# Side-chain changes in a minibinder against a bacterial acyltransferase

The binder covered a patch of a bacterial acyltransferase made up of one face of a helix, neighbouring strands and nearby loops. Charged and polar side chains dominated this surface, with a few hydrophobic ones among them. The 65-residue minibinder lay against it with two helices and their connecting loop.

Target sequence: MIDLTNHTLGKTDQLLEVDLKEDLQQLILTMSQQAKQRILIFSHHLEQCLFDNDELYEALKLLAIKNQRTHIHILLQDIKPITTKGHRLLKLARRISSHISIKLTAKEHQDIFETFLIFDNSAYILHTHPERYDALGNFYDPLKTKHLSEQFEEIWQRGIVDSSLRRLSL

Starting binder sequence: VDREQALRDYEELERIRREIRRLLHRLLFTNDEEEYERVKAEYYRALEQFYALYDKMKEAARAAQ

This is the structural model for those sequences.
Amino acid sequence: MIDLTNHTLGKTDQLLEVDLKEDLQQLILTMSQQAKQRILIFSHHLEQCLFDNDELYEALKLLAIKNQRTHIHILLQDIKPITTKGHRLLKLARRISSHISIKLTAKEHQDIFETFLIFDNSAYILHTHPERYDALGNFYDPLKTKHLSEQFEEIWQRGIVDSSLRRLSL
Amino acid sequence: VDREQALRDYEELERIRREIRRLLHRLLFTNDEEEYERVKAEYYRALEQFYALYDKMKEAARAAQ
């Protein structure tokens, strides 16, 4: 397993390359635990092996309730897996909907399998192959993070809030 | 107006979507600022082409009701 004990979000400029599921899981969790402002997730279907676990759930919950301006935005290509099979982060988003939002990509951005995550304004994870665990990451790369953020926000702006993502009403 | 034109429009829309995906991939993986800005301009033009055709197809479908 990758050792991230000396990596600090917003400070450590070191390009990381991972190719094992357990290392990618640890990278996502460690950056999520250190985030202070925001987490942006562009994913195909919020893959359960990477995102549906108690440790990540708790990290995102703590960020979402930390203060008035924190937010978590999740932008997905396909919402059916999480709405039909369940997902801890979908439950969390429904509970804390003022800070955690999930959208589906619009038609012009369908069938994109690249995955990337943004943490605060200077850290990222960029998944390089949709069917493998190969990824790049850096705890501090403001320029790359700015570029990824621009693309996330462009797609997010046109994203769709599907009715199946909402809490069941009574 | 006719089925052949509708099929051509659909095929063109799918071609533009493939171009959007290709351009987005380049934007995500380039580390060169000049390439990023050049490809971003191409990407926005492809999005404009997509919206123009998509809106045309929606109006044609509505008029055929």
């Amino acid at each position: 397993m990758i050792d991230l004990t000396n990596h600090t979000l917003g400070k450590t400029d070191q390009l990381l390359e991972v190719d094992l599921k357990e290392d990618l899981q640890q990278l996502i969790l460690t950056m999520s635990q250190q985030a202070k402002q925001r987490i942006l997730i562009f994913s195909h279907h919020l893959e359960q092996c990477l995102f549906d676990n108690d440790e990540l759930y708790e990290a995102l919950k703590l960020l979402a309730i930390k203060n008035q301006r924190t937010h978590i935005h999740i932008l997905l290509q396909d919402i059916k897996p999480i709405t039909t099979k369940g997902h801890r982060l979908l439950k969390l988003a429904r509970r804390i909907s003022s800070h955690i939002s999930i959208k589906l990509t619009a038609k012009e951005h369908q069938d994109i399998f690249e995955t990337f995550l943004i943490f605060d304004n200077s850290a990222y994870i960029l998944h390089t192959h949709p069917e493998r665990y190969d990824a790049l990451g850096n705890f501090y790369d403001p320029l790359k993070t700015k570029h990824l953020s621009e693309q996330f926000e462009e797609i997010w702006q046109r994203g769709i809030v599907d009715s199946s993502l909402r809490r069941l009403s009574l | 107006v006719d089925r052949e034109q509708a099929l051509r429009d659909y095929e063109e829309l799918e071609r533009i979507r493939r171009e959007i995906r290709r351009l987005l991939h380049r934007l995500l993986f380039t580390n060169d600022e000049e390439e990023y800005e050049r490809v971003k301009a191409e990407y926005y033009r492809a999005l404009e082409q997509f919206y123009a055709l998509y809106d045309k197809m929606k109006e044609a479908a509505r008029a055929a009701q």

All structures and binding outcomes here were predicted by computation, and none was measured. Each mutant was made from the running best and compared with it. Every residue numbered above 100 belongs to the target.

## 1. Arg17Trp

The Arg17Trp mutant versus the running best: predicted binding was far weaker. In the binder's first helix, Arg17 had hydrogen-bonded to the backbone of target Lys107. With tryptophan, no reliable binding position emerged, perhaps because the bulky ring fitted poorly against this polar loop.

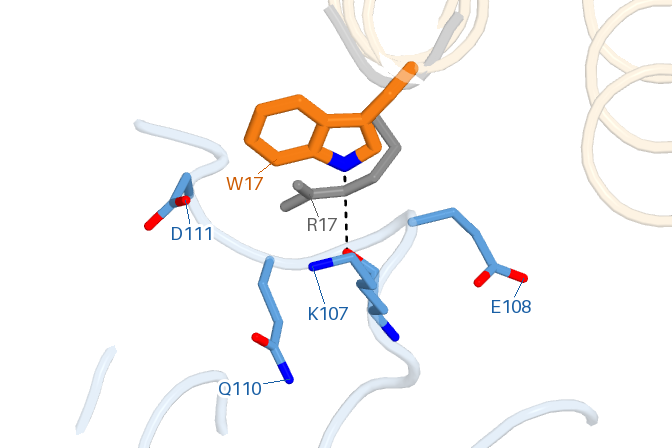
Arg17Trp, with the old side chain gray, the new one orange, and target Lys107, Glu108, Gln110 and Asp111 blue. Only one of the repeated predictions is pictured each time, with dashes for its possible hydrogen bonds; the text goes by what most predictions agree on, which may be fewer bonds.

## 2. Leu28Tyr

Taken alone, Leu28Tyr was predicted to bind far less tightly than the running best. Leu28, late in the first helix, had nestled against target Glu114, Phe116, Leu148 and Gln151, its backbone hydrogen-bonding to Lys144. The mutant could not be placed with confidence, suggesting that this partly hydrophobic site lacked room for tyrosine.

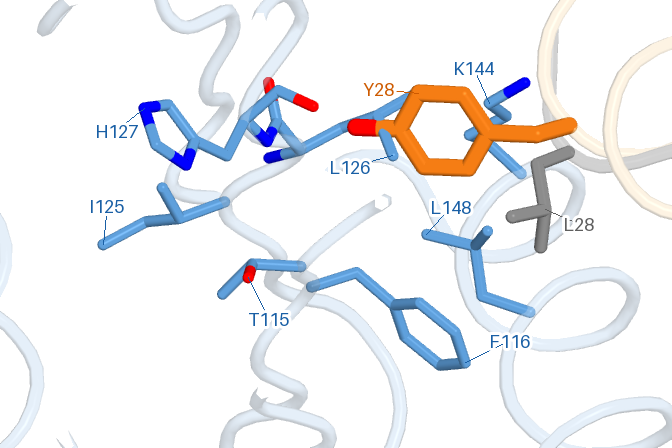
Leu28Tyr laid onto the earlier design's pose, near target Phe116, Leu126, Lys144 and Leu148.

## 3. Leu27Glu

Leu27Glu likely made the design a far looser binder than the running best, according to the prediction. Leu27 had rested against target Gln151, and the mutant had no dependable binding position. A carboxylate may have been costly to bury beside an already acidic target helix.

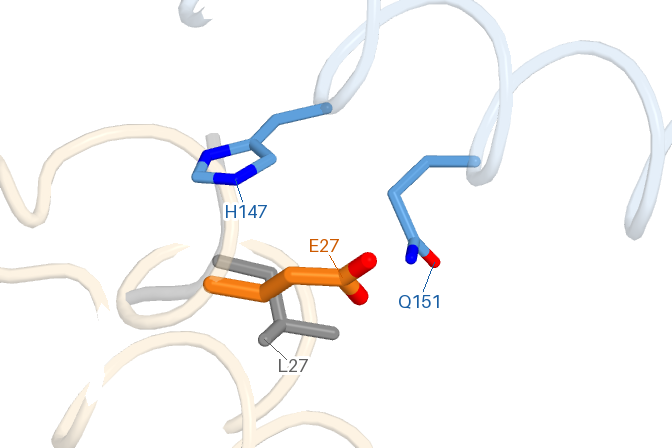
Leu27Glu laid onto the earlier design's pose, beside target His147 and Gln151.

## 4. Glu11Ile

Set against the running best, Glu11Ile bound tighter in the model and was carried forward. Neither side chain at this first-helix position kept contact with the target, although binder His25 gained packing against target Glu114. The benefit was presumably indirect, and the contacts did not clearly explain it.

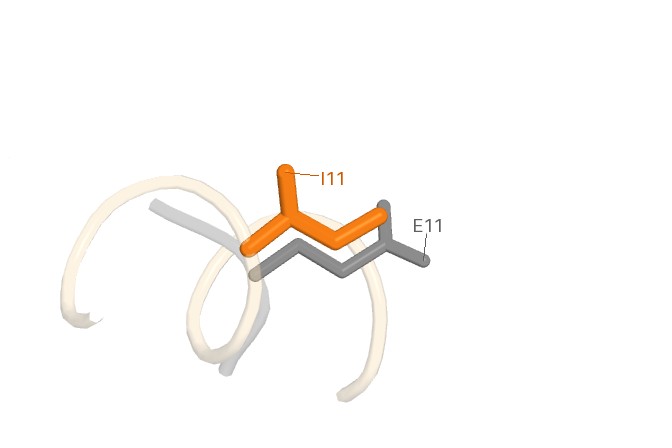
Glu11Ile, with no target residue close enough to be drawn.

## 5. Asn31Asp

On its own, Asn31Asp was expected to leave binding far weaker than in the running best. Asn31, in the binder's loop, had only grazed target Lys144, and aspartate made no lasting contact. So small a loss did not account for so large a drop.

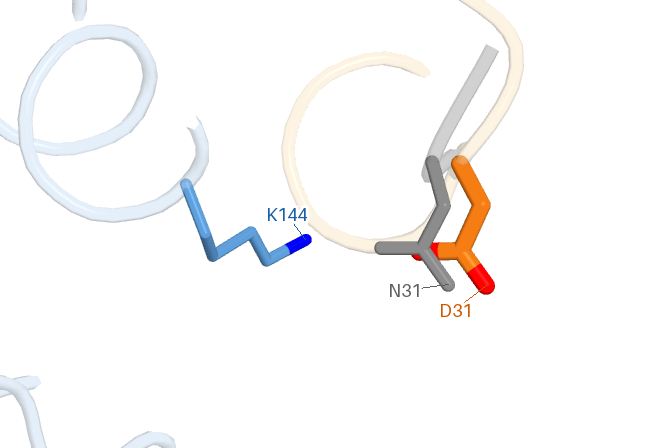
Asn31Asp beside target Lys144.

## 6. Tyr36Ser

Tyr36Ser made the binder far looser than the running best, as modelled. From the second helix, Tyr36 had packed against target His147 and hydrogen-bonded to its backbone, as well as to Glu150 and Gln151. Serine was probably too short to reach these partners, and no convincing complex emerged.

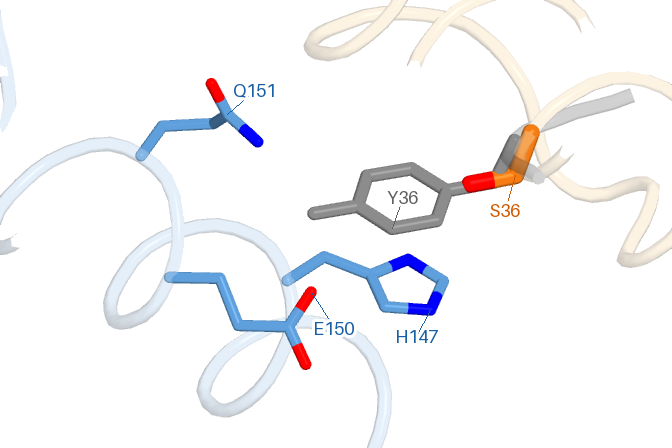
Tyr36Ser laid onto the earlier design's pose, with target His147, Glu150 and Gln151.

## 7. Arg21Ala

Arg21Ala versus the running best: the mutant was predicted to bind tighter, and the change was kept alongside Glu11Ile. Arg21, in the first helix, had leaned on target Ile112, which alanine hardly reached, and binder Leu28 also lost its contact with Gln151. These losses did not explain the gain, but suggested that the long arginine was dispensable.

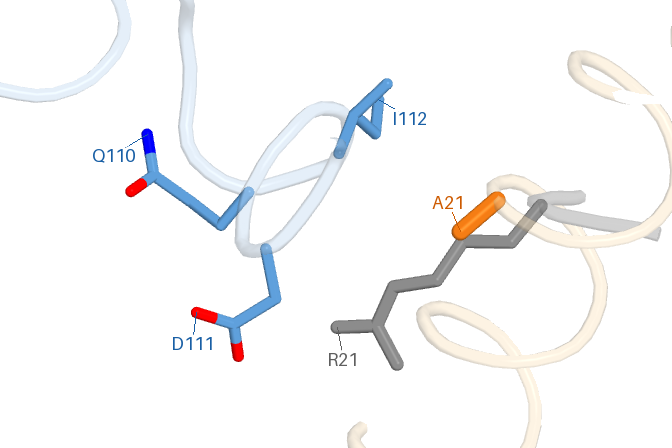
Arg21Ala near target Gln110, Asp111 and Ile112.

## 8. Tyr36Arg

Taken alone, the Tyr36Arg mutant was computed to bind far less tightly than the running best. Tyrosine's network with target His147, Glu150 and Gln151 gave way to an uncertain placement of the whole binder. Arginine offered length and hydrogen-bond donors, but apparently could not replace a rigid ring tipped with a hydroxyl.

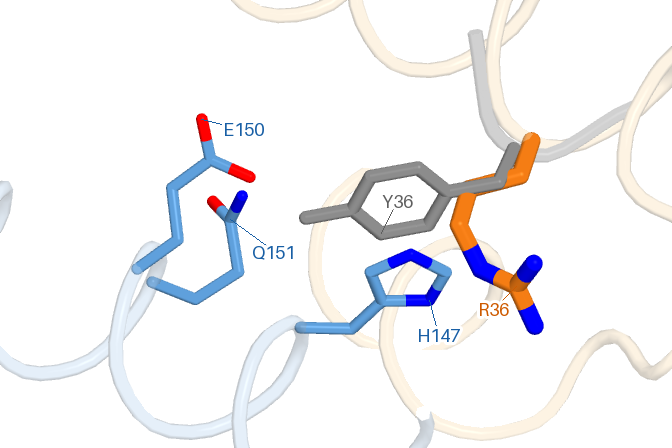
Tyr36Arg laid onto the earlier design's pose, with target His147, Glu150 and Gln151.

## 9. Tyr43Trp

Tyr43Trp left predicted binding neither tighter nor looser than in the running best, and was not kept. Midway along the second helix, Tyr43 had hydrogen-bonded to target His109. Tryptophan instead packed against His109, Gln151, Glu154 and Ile155, so broader contact may have merely offset the lost bond.

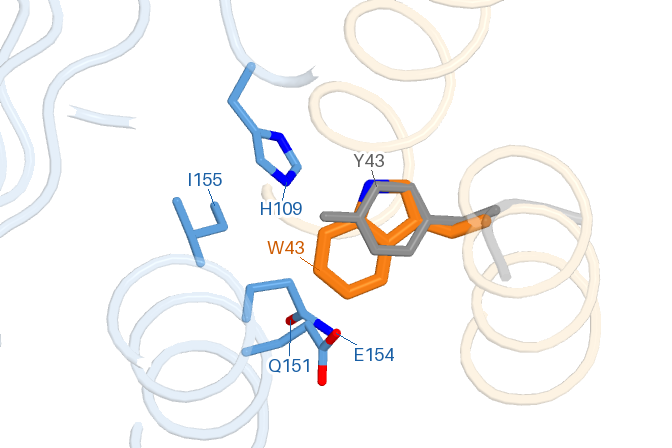
Tyr43Trp among target His109, Gln151, Glu154 and Ile155.

## 10. Tyr44Phe

Tyr44Phe versus the running best: the two bound about equally in the model, so tyrosine stayed. Both rings lay against target Glu154, suggesting that the hydroxyl contributed little.

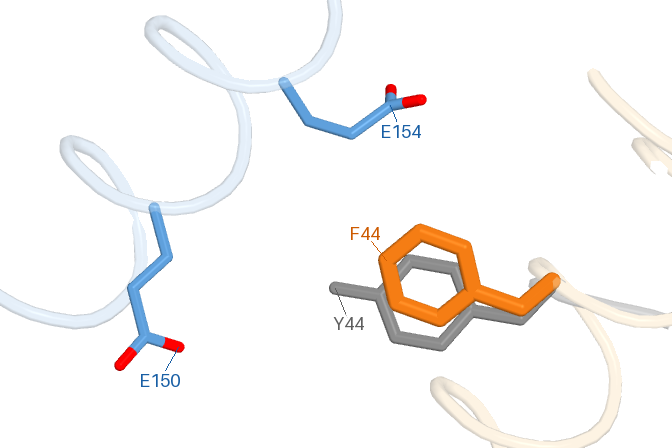
Tyr44Phe beside target Glu150 and Glu154.

## 11. Phe50Met

By itself, Phe50Met was predicted to bind less tightly than the running best. Phe50, in the second helix, had covered target Lys107 and Glu108, whereas methionine reached only Glu108. Elsewhere, binder Leu28, Leu47 and Tyr51 gained contacts while Leu27, Phe29 and Tyr43 lost some. The flat ring probably suited the aliphatic stems of the target's charged side chains better than a flexible chain did.

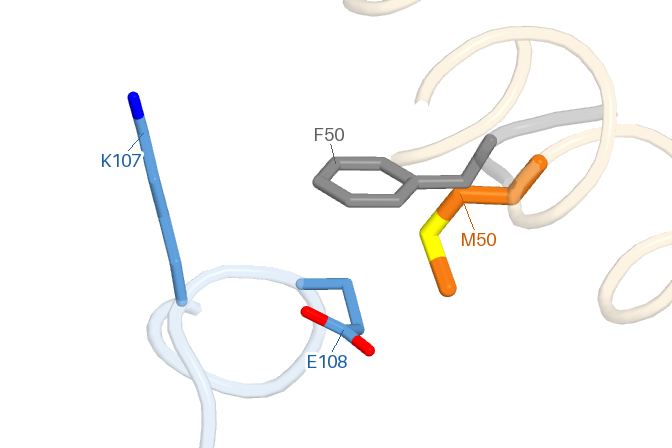
Phe50Met beside target Lys107 and Glu108.

## 12. Tyr44Val

Tyr44Val left modelled binding neither tighter nor looser than in the running best, which stood. Valine gave up the packing against target Glu154, while binder Arg17 gained contact with Gln110 and binder Ile20 with His109. Either these compensated or the ring had mattered little.

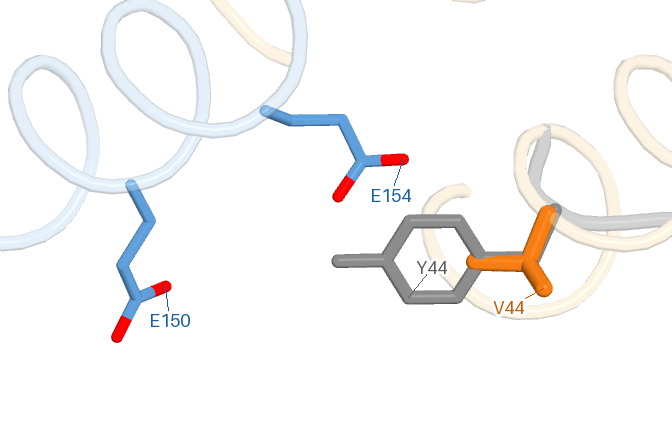
Tyr44Val beside target Glu150 and Glu154.

## 13. Tyr43Lys

Set against the running best, Tyr43Lys was predicted to bind tighter and was carried forward. Lysine kept a hydrogen bond to target His109 and added packing against it, a hydrogen bond to Gln151 and a salt bridge with Glu154. Binder Leu47 also gained contact with His109, while Phe29 lost contact with Glu114. A flexible, positively charged side chain seemed well matched to this polar, acidic spot.

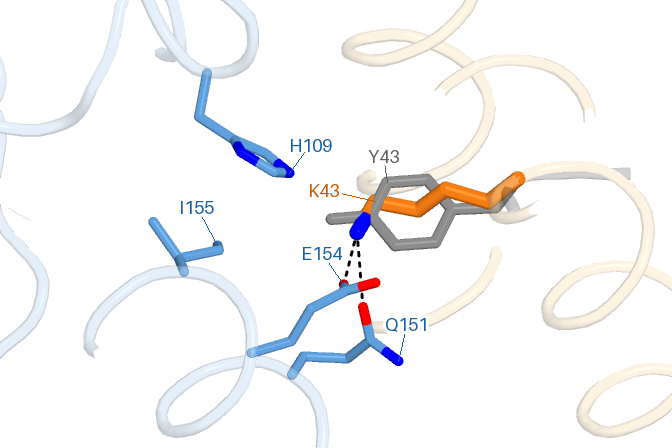
Tyr43Lys among target His109, Gln151, Glu154 and Ile155.

## 14. Phe29Tyr

Taken alone, Phe29Tyr was expected to bind about as tightly as the running best, and was set aside. At the end of the first helix, Phe29 had packed against target Leu126 and Thr128. Tyrosine kept the first contact and turned the second into a hydrogen bond, apparently an even trade.

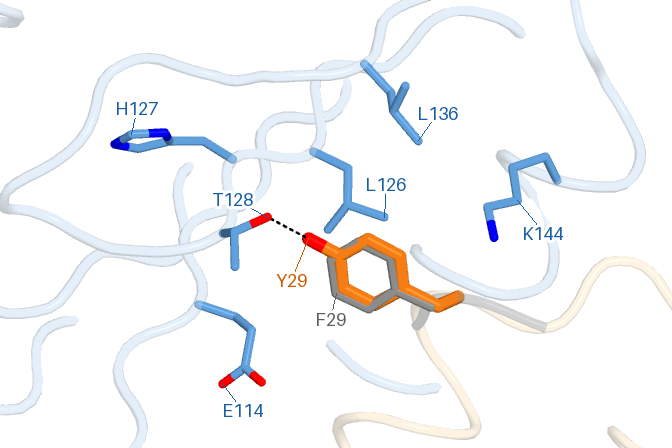
Phe29Tyr near target Glu114, Leu126, Thr128 and Lys144.

## 15. Phe29Ile

Phe29Ile made computed binding neither tighter nor looser than in the running best, so phenylalanine remained. Isoleucine only brushed target Leu126, Thr128 and Lys144, and binder Leu47 lost contact with His109. The ring's closer packing therefore seemed inessential.

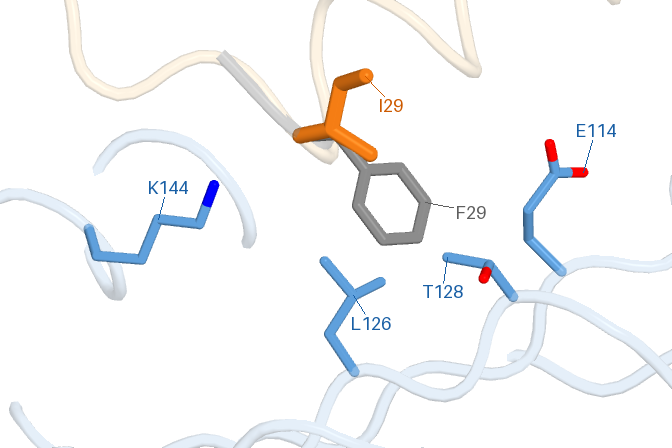
Phe29Ile near target Glu114, Leu126, Thr128 and Lys144.

## 16. Ala21Ile

Ala21Ile versus the running best: predicted binding was about the same, and alanine stayed. Isoleucine restored packing against target Ile112, and binder Ile20 reached His109, but His25 lost its packing against Glu114. Refilling this space appeared to bring no net benefit.

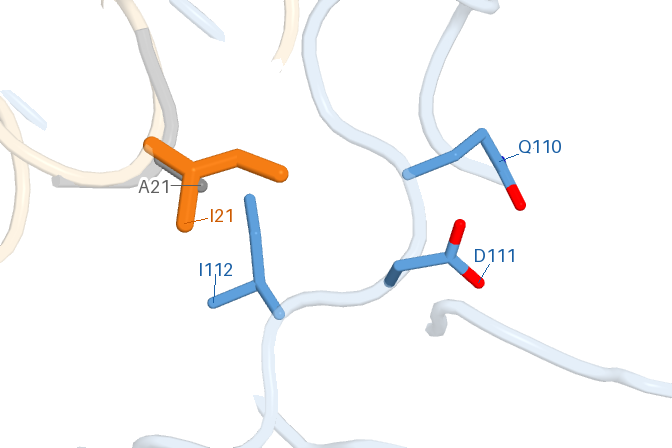
Ala21Ile near target Gln110, Asp111 and Ile112.

## 17. Glu33Lys

On its own, Glu33Lys was modelled as binding about as tightly as the running best, and was not adopted. Early in the second helix, Glu33 had hydrogen-bonded to target His147, which lysine scarcely contacted. Tolerance of a reversed charge suggested that this bond was peripheral.

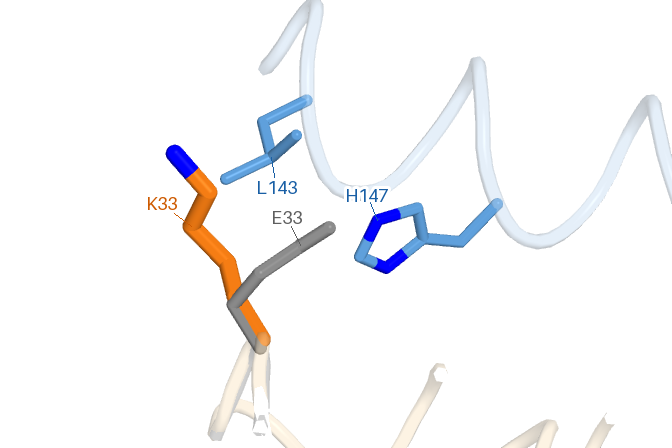
Glu33Lys beside target Leu143 and His147.

## 18. Arg17Thr

Arg17Thr left predicted binding neither tighter nor looser than in the running best, which was retained. By now Arg17 packed against target Glu108, Gln110 and Asp111, with a hydrogen bond to the Gln110 backbone and a salt bridge to Asp111. Threonine kept only the Gln110 packing, and binder Leu47 lost contact with His109. Arginine's bonds may have only just repaid the cost of ordering and desolvating it.

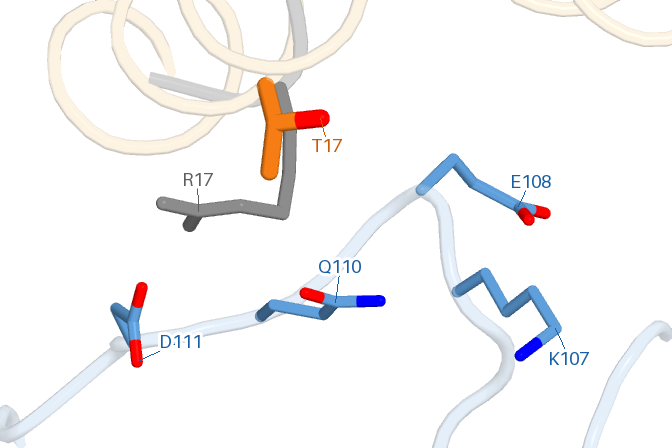
Arg17Thr near target Lys107, Glu108, Gln110 and Asp111.

## The final design and what the target wanted

The overall best carried Glu11Ile, Arg21Ala and Tyr43Lys. It was predicted to bind far better than the starting design, with a confidently modelled interface.

Final binder sequence: VDREQALRDYIELERIRREIARLLHRLLFTNDEEEYERVKAEKYRALEQFYALYDKMKEAARAAQ

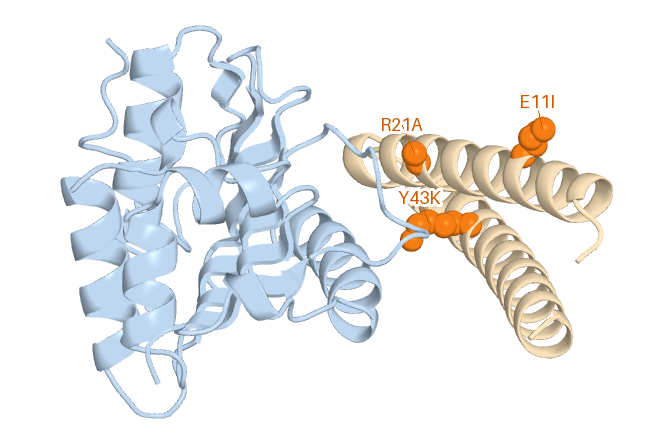
The whole final complex, with the target pale blue, the binder pale orange and the side chains that differ from the start as orange spheres.

The predictions favored an interface carried by leucines at binder positions 27 and 28, a tyrosine at 36 bonding to the target helix, and a phenylalanine at 50 lying across target Lys107 and Glu108. At binder position 43 they preferred lysine, within reach of target Glu154, to either aromatic residue. They also favored alanine or isoleucine over arginine at 21, and isoleucine over glutamate at 11, away from the interface.

Binder positions 29, 33 and 44 tolerated the changes tried, and 17 accepted threonine, so a visible contact did not always mark an important residue. The changes to avoid, by these predictions, were tryptophan at 17, tyrosine at 28, negative charge at 27 or 31, and loss of the ring at 36 or, less severely, at 50.